Antibody substitutions against Cas2

The target is the CRISPR-associated endonuclease Cas2 from Staphylococcus devriesei.

Target sequence: SYRFMRVLLMFDLPVETKQQRRIYSKFRKRLIEDGFLMMQYSIYIKSVINKDAADLTIRRVNAFFT

Starting antibody Fv, with heavy (HC) and light (LC) chains each numbered sequentially: VH: QVQLLESGGGLVQPGRSLRLSCAASGFTFNFYGMHWVRQPPGKGLEWVSGSNGNNGKIVYADSVKGRFTISRDSAKNSLHLQMNSLRVEDTALYYCAKLAPYIVYDDGFYYILDIWGQGTMVTVSS VL: AIRMTQSPSSLSASVGDRVTITCRASQSIDDALNWYQQKPGKAPNLLIYAASLLQSGVPSRFSGSGSGTDFTLTISSLQPEDFATYYCQQGYSDPLTFGGGTKVEIK

A model of the two together, with the target as the first chain:
């Protein structure tokens, strides 16, 4: 069946200090390079074509944030 | 090394309070939801509460609503569970668990608990 | 709340056996079904998520299938380290709910 599949990140990263803002900018850059779209400040979504693509995306996200 | 370490369990009388802590390390704490799951001795797993990261959404099992409060300390990378008005049926090993990134279909989110701590034992008995 | 019915509650098997464990949801949960393994005195470990996707580091003898209400965990050739209790868990909606568990014991 047809399904709209997305990988969603919802995170709470404060941006009140210069260090926090740099961390956020680094993560945002990596997410956009991987094809995520910013829905709002702390919510990023990437549309994927199937479950295998979702799995690959999840693995890449986990690697980014370790 | 992704690690979750629970603490604060113990023996308490019914009606008393206890505060559990979960120390997280080896991952970017603020990017992931965090949940509590409990397991009564010799029984199965029961979900207790979750803090779903961004926007601060907090959810509770009906059995603990109004008595338990989940919270996060992002500066210390710790998750907490304040348990008030404890009952004998709250006796269980309490696990802290991390959510994976969500898979989203048009109908909603999929919750996946990918990393678990070893648990801290709470015994409620007179 | 979505009830998860797991069967069998226990089974005895020999090393090398093919083992099948089933999980039924009280309503459709799409693919939002996870499987966990728990050894005595240890925390649960995620084996399979989204019904069929293997968690990193999980041996390929584990597989999952199903969607909607009926799900299956299969161990193609049981190994000594696979004797444990297995739980399914729906991740479709809060409250998250688990099956009652299946204890796999040595024959």
């Amino acid at each position: 069946s047809y399904r709209f599949m997305r990988v969603l990140l919802m995170f709470d990263l404060p941006v009140e200090t210069k260090q926090q803002r740099r961390i956020y900018s680094k993560f945002r850059k990596r997410l956009i390079e991987d094809g995520f779209l910013m829905m709002q400040y702390s919510i990023y979504i990437k549309s994927v074509i199937n479950k295998d693509a979702a799995d690959l995306t999840i693995r890449r996200v986990n690697a980014f944030f370790t | 090394q992704v690690q979750l370490l629970e603490s604060g369990g113990g023996l308490v009388q019914p009606g008393r309070s206890l505060r559990l802590s979960c120390a997280a390390s080896g991952f970017t704490f603020n990017f992931y939801g965090m949940h509590w799951v409990r397991q009564p001795p010799g029984k199965g797993l029961e979900w207790v509460s979750g803090s779903n990261g961004n926007n601060g959404k907090i959810v509770y099992a009906d059995s603990v609503k109004g008595r338990f409060t989940i919270s996060r300390d992002s500066a210390k990378n710790s998750l907490h569970l304040q348990m008030n008005s404890l009952r004998v049926e709250d006796t269980a090993l309490y696990y802290c668990a991390k959510l994976a990134p969500y898979i989203v279909y048009d109908d909603g989110f999929y919750y996946i608990l990918d990393i678990w701590g070893q648990g801290t034992m709470v015994t409620v008995s007179s | 709340a979505i009830r998860m019915t797991q069967s069998p509650s226990s089974l005895s098997a020999s090393v090398g056996d093919r083992v099948t464990i089933t999980c039924r949801a009280s309503q459709s949960i799409d693919d939002a079904l996870n499987w966990y393994q728990q050894k005595p005195g240890k925390a649960p470990n995620l084996l399979i998520y989204a019904a069929s996707l293997l968690q990193s580091g999980v041996p390929s003898r584990f597989s999952g299938s199903g969607s909607g209400t009926d799900f299956t965990l299969t161990i193609s050739s049981l190994q000594p380290e696979d004797f444990a209790t297995y739980y399914c868990q729906q991740g479709y909606s809060d409250p998250l709910t688990f099956g009652g568990g299946t204890k796999v014991e040595i024959k």

All structures and outcomes here are computed predictions, not measurements.

1. What happens on changing HC asparagine 30 to serine, where the CDR-H1 asparagine packs against target Asp12 and hydrogen-bonds to its backbone? The substitution is predicted to be harmless, and the parent sequence stays. Serine keeps the hydrogen bonds and leans on target Leu13, though HC Asn54 loses a bond to target Phe11. A small polar residue seems sufficient here.

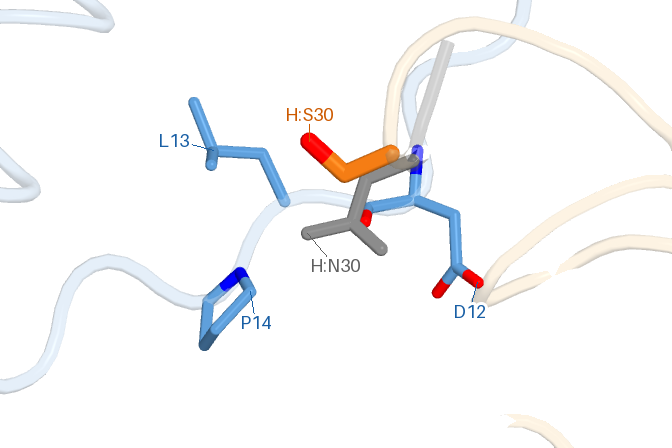
HC asparagine 30 to serine near target Asp12, Leu13 and Pro14, with the old side chain gray, the new one orange and the target blue. Dashes in these pictures mark polar contacts in a single prediction; only those that persist from model to model count as bonds in the text.

2. HC Ile103, in CDR-H3, rests against target Ile58. How does isoleucine 103 to tryptophan fare? It is expected to hurt and is dropped. The mutant cannot be placed on the target with confidence, so its contacts are unknown. The large indole may not fit this space.

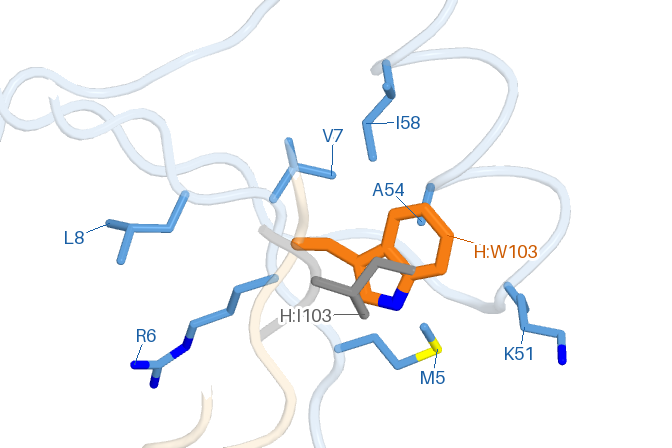
HC isoleucine 103 to tryptophan near target Ala54 and Ile58.

3. HC Thr28, in CDR-H1, hydrogen-bonds to the backbone of target Phe65. What does threonine 28 to tyrosine do? It is predicted to improve binding, and this mutant becomes the parent sequence. Tyrosine keeps the bond between backbones and settles against target Phe27 and Phe65. Covering these aromatic residues probably outweighs the loss of threonine's other bond and of the one from HC Asn54 to target Phe11.

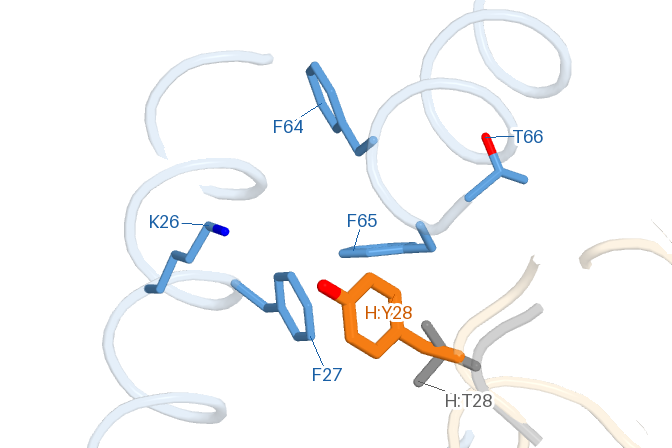
HC threonine 28 to tyrosine beside target Phe27 and Phe65.

4. What follows from HC tyrosine 32 to phenylalanine, given that this CDR-H1 tyrosine hydrogen-bonds to target Asn62 and touches target Phe65? The substitution is expected to help greatly and joins the parent sequence. The hydrogen bond goes, but the ring contacts target Leu9 as well as Phe65, and HC Phe31 reaches target Ile23. In such nonpolar surroundings, burying the hydroxyl may have cost more than its bond returned.

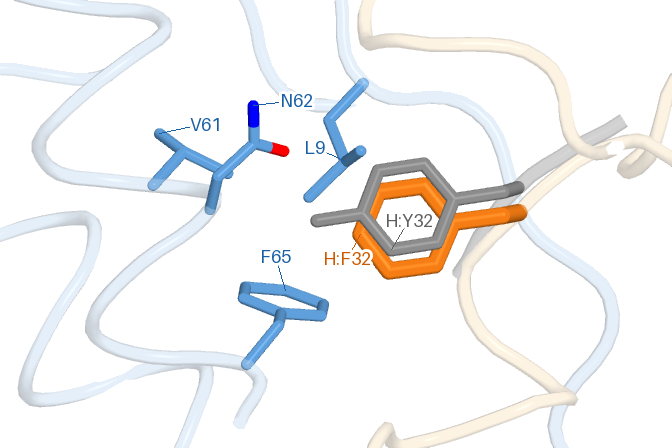
HC tyrosine 32 to phenylalanine among target Leu9, Asn62 and Phe65.

5. HC Phe109, in CDR-H3, lies against target Met10. What is the effect of phenylalanine 109 to glutamate? Binding is predicted to be severely impaired, so phenylalanine stays. Glutamate makes no lasting contact with the target, and HC Phe32 loses touch with target Leu9. A carboxylate is probably a poor neighbor for this hydrophobic stretch of target strand.

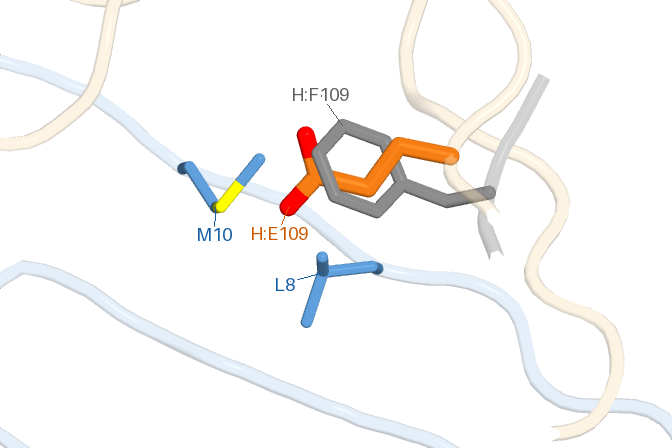
HC phenylalanine 109 to glutamate near target Leu8 and Met10.

6. HC Asn55, in CDR-H2, only grazes target Asp12, while LC Leu53, in CDR-L2, packs against target Lys51 and Asp55. What if HC asparagine 55 to lysine is paired with LC leucine 53 to isoleucine? Little change is expected, and neither is kept. Lysine rests against target Asp12 without forming a salt bridge, and isoleucine keeps both of leucine's partners. Small gains in packing nearby apparently add little.

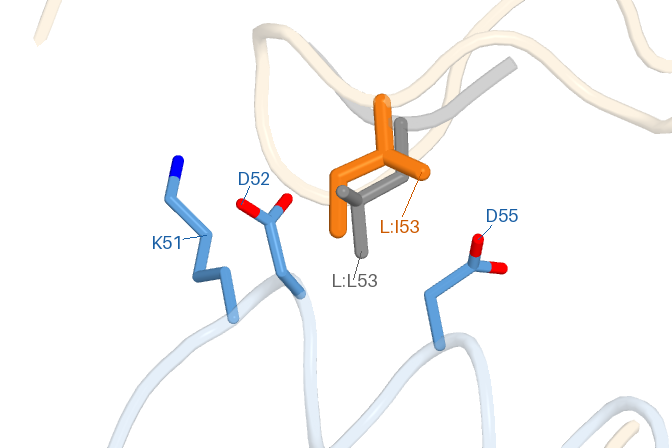
LC leucine 53 to isoleucine beside target Lys51, Asp52 and Asp55.

7. In CDR-H3, HC Tyr105 contacts target Arg3 and Met5, and HC Phe109 contacts target Met10. What comes of combining tyrosine 105 to valine with phenylalanine 109 to leucine? The pair is predicted to be helpful, and both enter the parent sequence. Valine keeps tyrosine's partners, while leucine just brushes target Leu8 and Met10. HC Asp106 gains a backbone hydrogen bond with target Phe4 and HC Ile103 reaches target Ala54, although HC Phe32 loses target Leu9. Smaller side chains may let the loop settle along the target strand, but neither substitution can be credited alone.

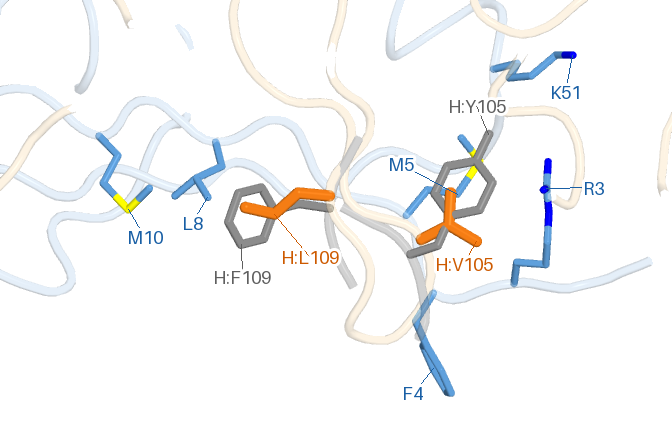
HC tyrosine 105 to valine and phenylalanine 109 to leucine along target Arg3, Met5, Leu8 and Met10.

8. The framework residue LC Tyr49 hydrogen-bonds to target Asp55. How does tyrosine 49 to isoleucine affect the design? It is expected to hurt badly, and the parent sequence is unchanged. No dependable binding arrangement emerges for the mutant. Isoleucine has neither tyrosine's reach nor its hydroxyl, so losing the bond to the target helix is a plausible cause.

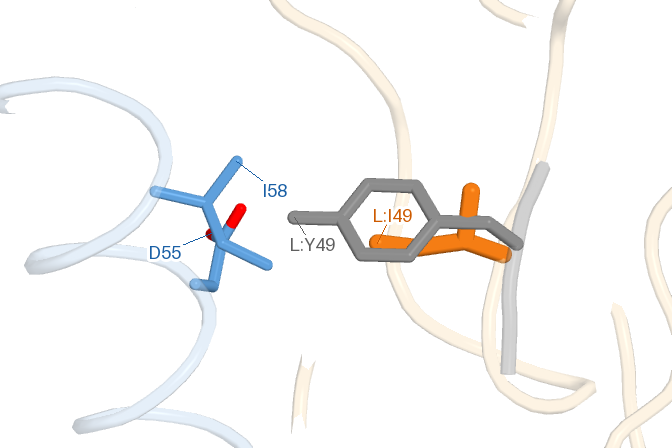
LC tyrosine 49 to isoleucine near target Asp55 and Ile58, with the mutant overlaid on the parent sequence's pose.

9. HC Tyr102, in CDR-H3, forms a backbone hydrogen bond with target Leu8 and covers target Leu8 and Met10. What does tyrosine 102 to lysine bring? It is predicted to be very harmful and is discarded. Lysine keeps the Leu8 contacts but loses Met10. HC Pro101 also parts from target Leu9, and HC Asp106 from target Phe4. A flexible, charged side chain probably covers this nonpolar surface less well than a ring.

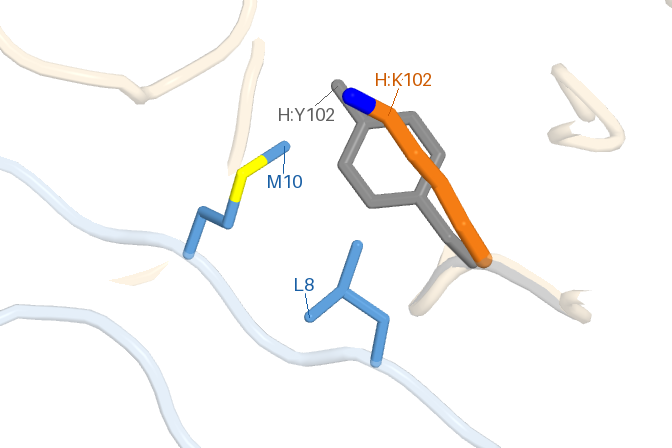
HC tyrosine 102 to lysine over target Leu8 and Met10.

10. HC Ile103 now packs against target Ala54 and Ile58. What about isoleucine 103 to asparagine? The prediction is that binding is greatly impaired, so isoleucine remains. The mutant's position on the target is too uncertain to give contacts. Together with the tryptophan result, this suggests that the site needs both hydrophobicity and moderate size.

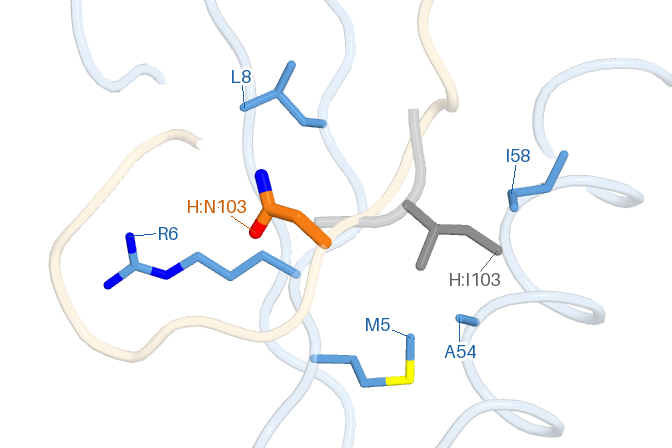
HC isoleucine 103 to asparagine near target Ala54 and Ile58.

11. With HC Tyr102 lying across target Leu8 and Met10, what does tyrosine 102 to phenylalanine change? This mutant is predicted to be harmless but no better, and it is not adopted. Phenylalanine preserves both contacts and the backbone bond, and HC Asp107 gains a salt bridge with target Arg6. Set beside lysine, it suggests that the ring matters and the hydroxyl is dispensable.

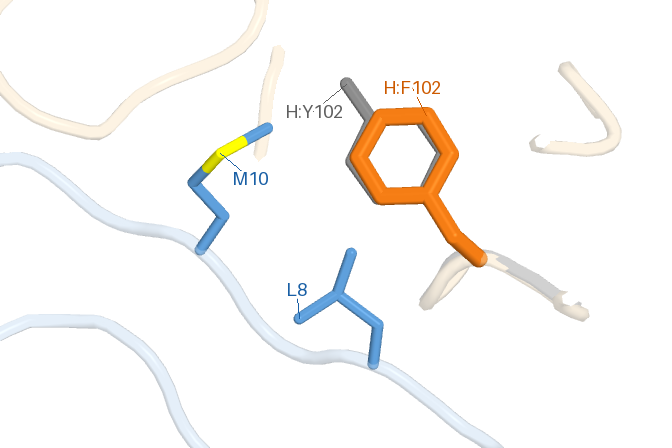
HC tyrosine 102 to phenylalanine over target Leu8 and Met10.

12. HC Val104, in CDR-H3, bonds to target Arg6 through the backbone and touches target Arg6 and Leu8. Where does valine 104 to glutamine lead? It is expected neither to help nor to hurt, and valine stays. Glutamine keeps the backbone bond and adds another hydrogen bond to Arg6, but gives up Leu8. Bonds from HC Asp106 to target Arg6 and from LC Ser56 to target Arg59 also disappear. Gains and losses seem to cancel.

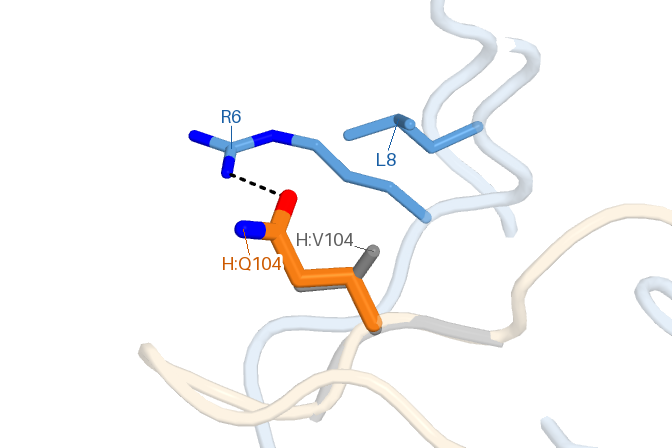
HC valine 104 to glutamine beside target Arg6 and Leu8.

13. HC Tyr28 packs against target Ile23, Phe27 and Phe65, sharing a backbone bond with Phe65, which HC Phe32 also touches. What results from tyrosine 28 to threonine together with phenylalanine 32 to histidine? The pair is expected to hurt considerably, and neither is kept. The model finds no convincing placement for this mutant. Threonine undoes an earlier gain and histidine adds polarity to a hydrophobic patch, so both may contribute, in unknown shares.

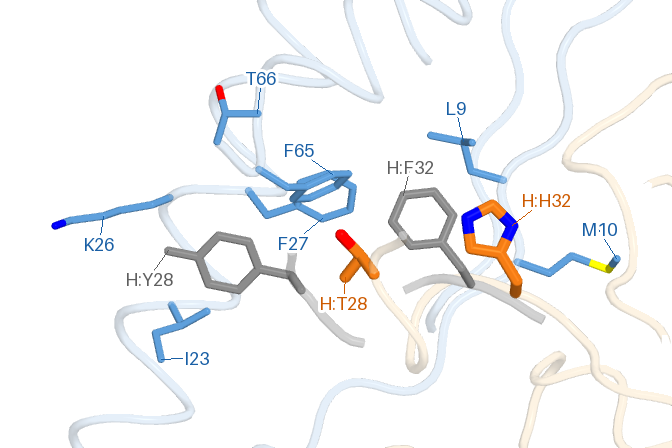
HC tyrosine 28 to threonine and phenylalanine 32 to histidine near target Leu9, Ile23, Phe27 and Phe65.

14. LC Asp31, in CDR-L1, forms salt bridges with target Arg3 and Lys51. How does aspartate 31 to threonine turn out? It is predicted to impair binding sharply and is set aside. Threonine holds no consistent contact, and other links go too, including HC Ile103 with target Ala54 and the backbone bond from HC Tyr28 to target Phe65. The negative charge probably helps position the whole antibody.

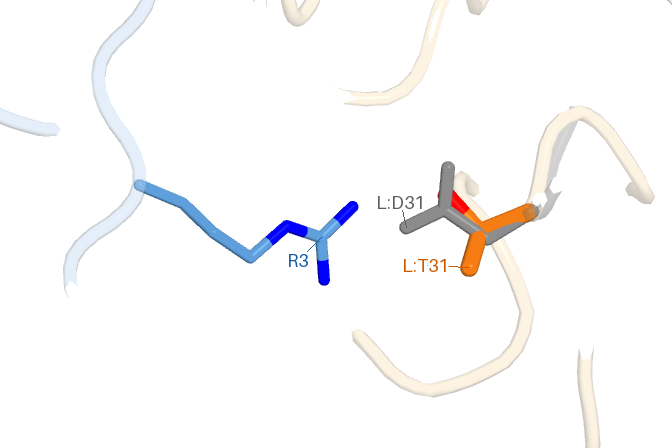
LC aspartate 31 to threonine near target Arg3, with the parent sequence overlaid on the mutant's pose.

15. HC Phe27, in CDR-H1, lightly touches target Phe65 and Thr66, and LC Tyr49 hydrogen-bonds to target Asp55. What happens with HC phenylalanine 27 to tyrosine plus LC tyrosine 49 to leucine? The combination is predicted to be highly harmful and is not carried forward. HC Tyr27 stays just as peripheral, while LC Leu49 finds no stable partner. The isoleucine mutant at LC position 49 makes the lost tyrosine the likelier cause, though the two substitutions are not separated here.

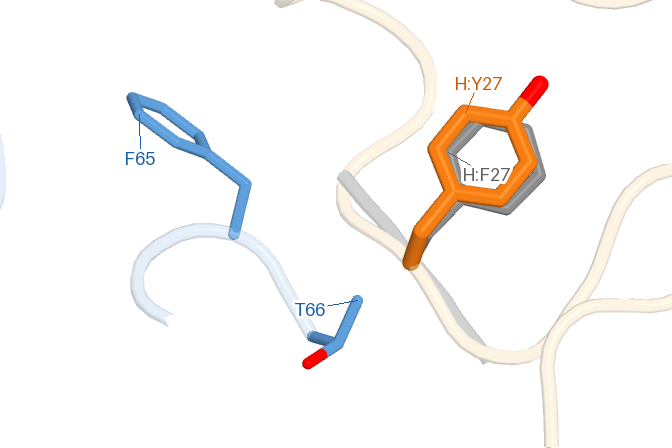
HC phenylalanine 27 to tyrosine near target Phe65 and Thr66.

The best design carries four HC substitutions: threonine 28 to tyrosine, tyrosine 32 to phenylalanine, tyrosine 105 to valine and phenylalanine 109 to leucine. It is predicted to bind far better than the starting antibody, with moderate confidence in the modelled interface.

Its sequence is: VH: QVQLLESGGGLVQPGRSLRLSCAASGFYFNFFGMHWVRQPPGKGLEWVSGSNGNNGKIVYADSVKGRFTISRDSAKNSLHLQMNSLRVEDTALYYCAKLAPYIVVDDGLYYILDIWGQGTMVTVSS VL: AIRMTQSPSSLSASVGDRVTITCRASQSIDDALNWYQQKPGKAPNLLIYAASLLQSGVPSRFSGSGSGTDFTLTISSLQPEDFATYYCQQGYSDPLTFGGGTKVEIK

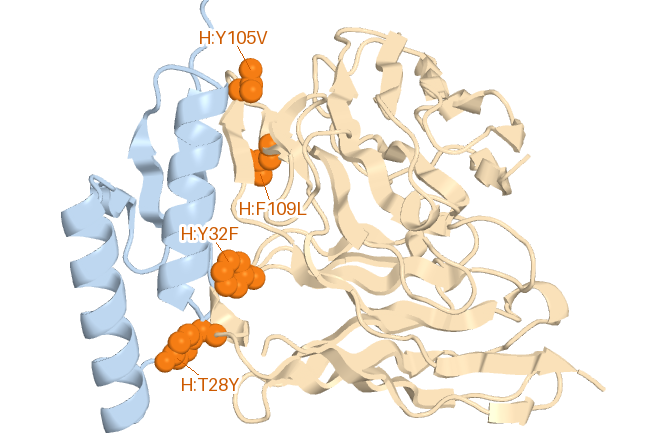
The whole final complex, with the target pale blue, the antibody pale orange and the side chains that differ from the start as orange spheres.

The predictions favor a binder that covers the target's hydrophobic patch at Ile23, Phe27 and Phe65 with aromatic rings: HC Tyr28, Phe31 and Phe32, the last without a hydroxyl. They also favor backbone pairing of HC positions 102, 104 and 106 with target Leu8, Arg6 and Phe4. Along that loop, HC position 102 suits a ring over target Leu8 and Met10, and HC position 103 a medium-sized aliphatic side chain against target Ala54 and Ile58. HC Val105 and Leu109 are favored as a pair, while HC positions 30 and 104 accept the polar replacements tried.

On the light chain, the predictions favor keeping LC Asp31 for target Arg3 and Lys51, and LC Tyr49 for target Asp55. They argue against removing either, placing lysine at HC position 102 or glutamate at 109, and putting a bulky or polar residue at HC position 103.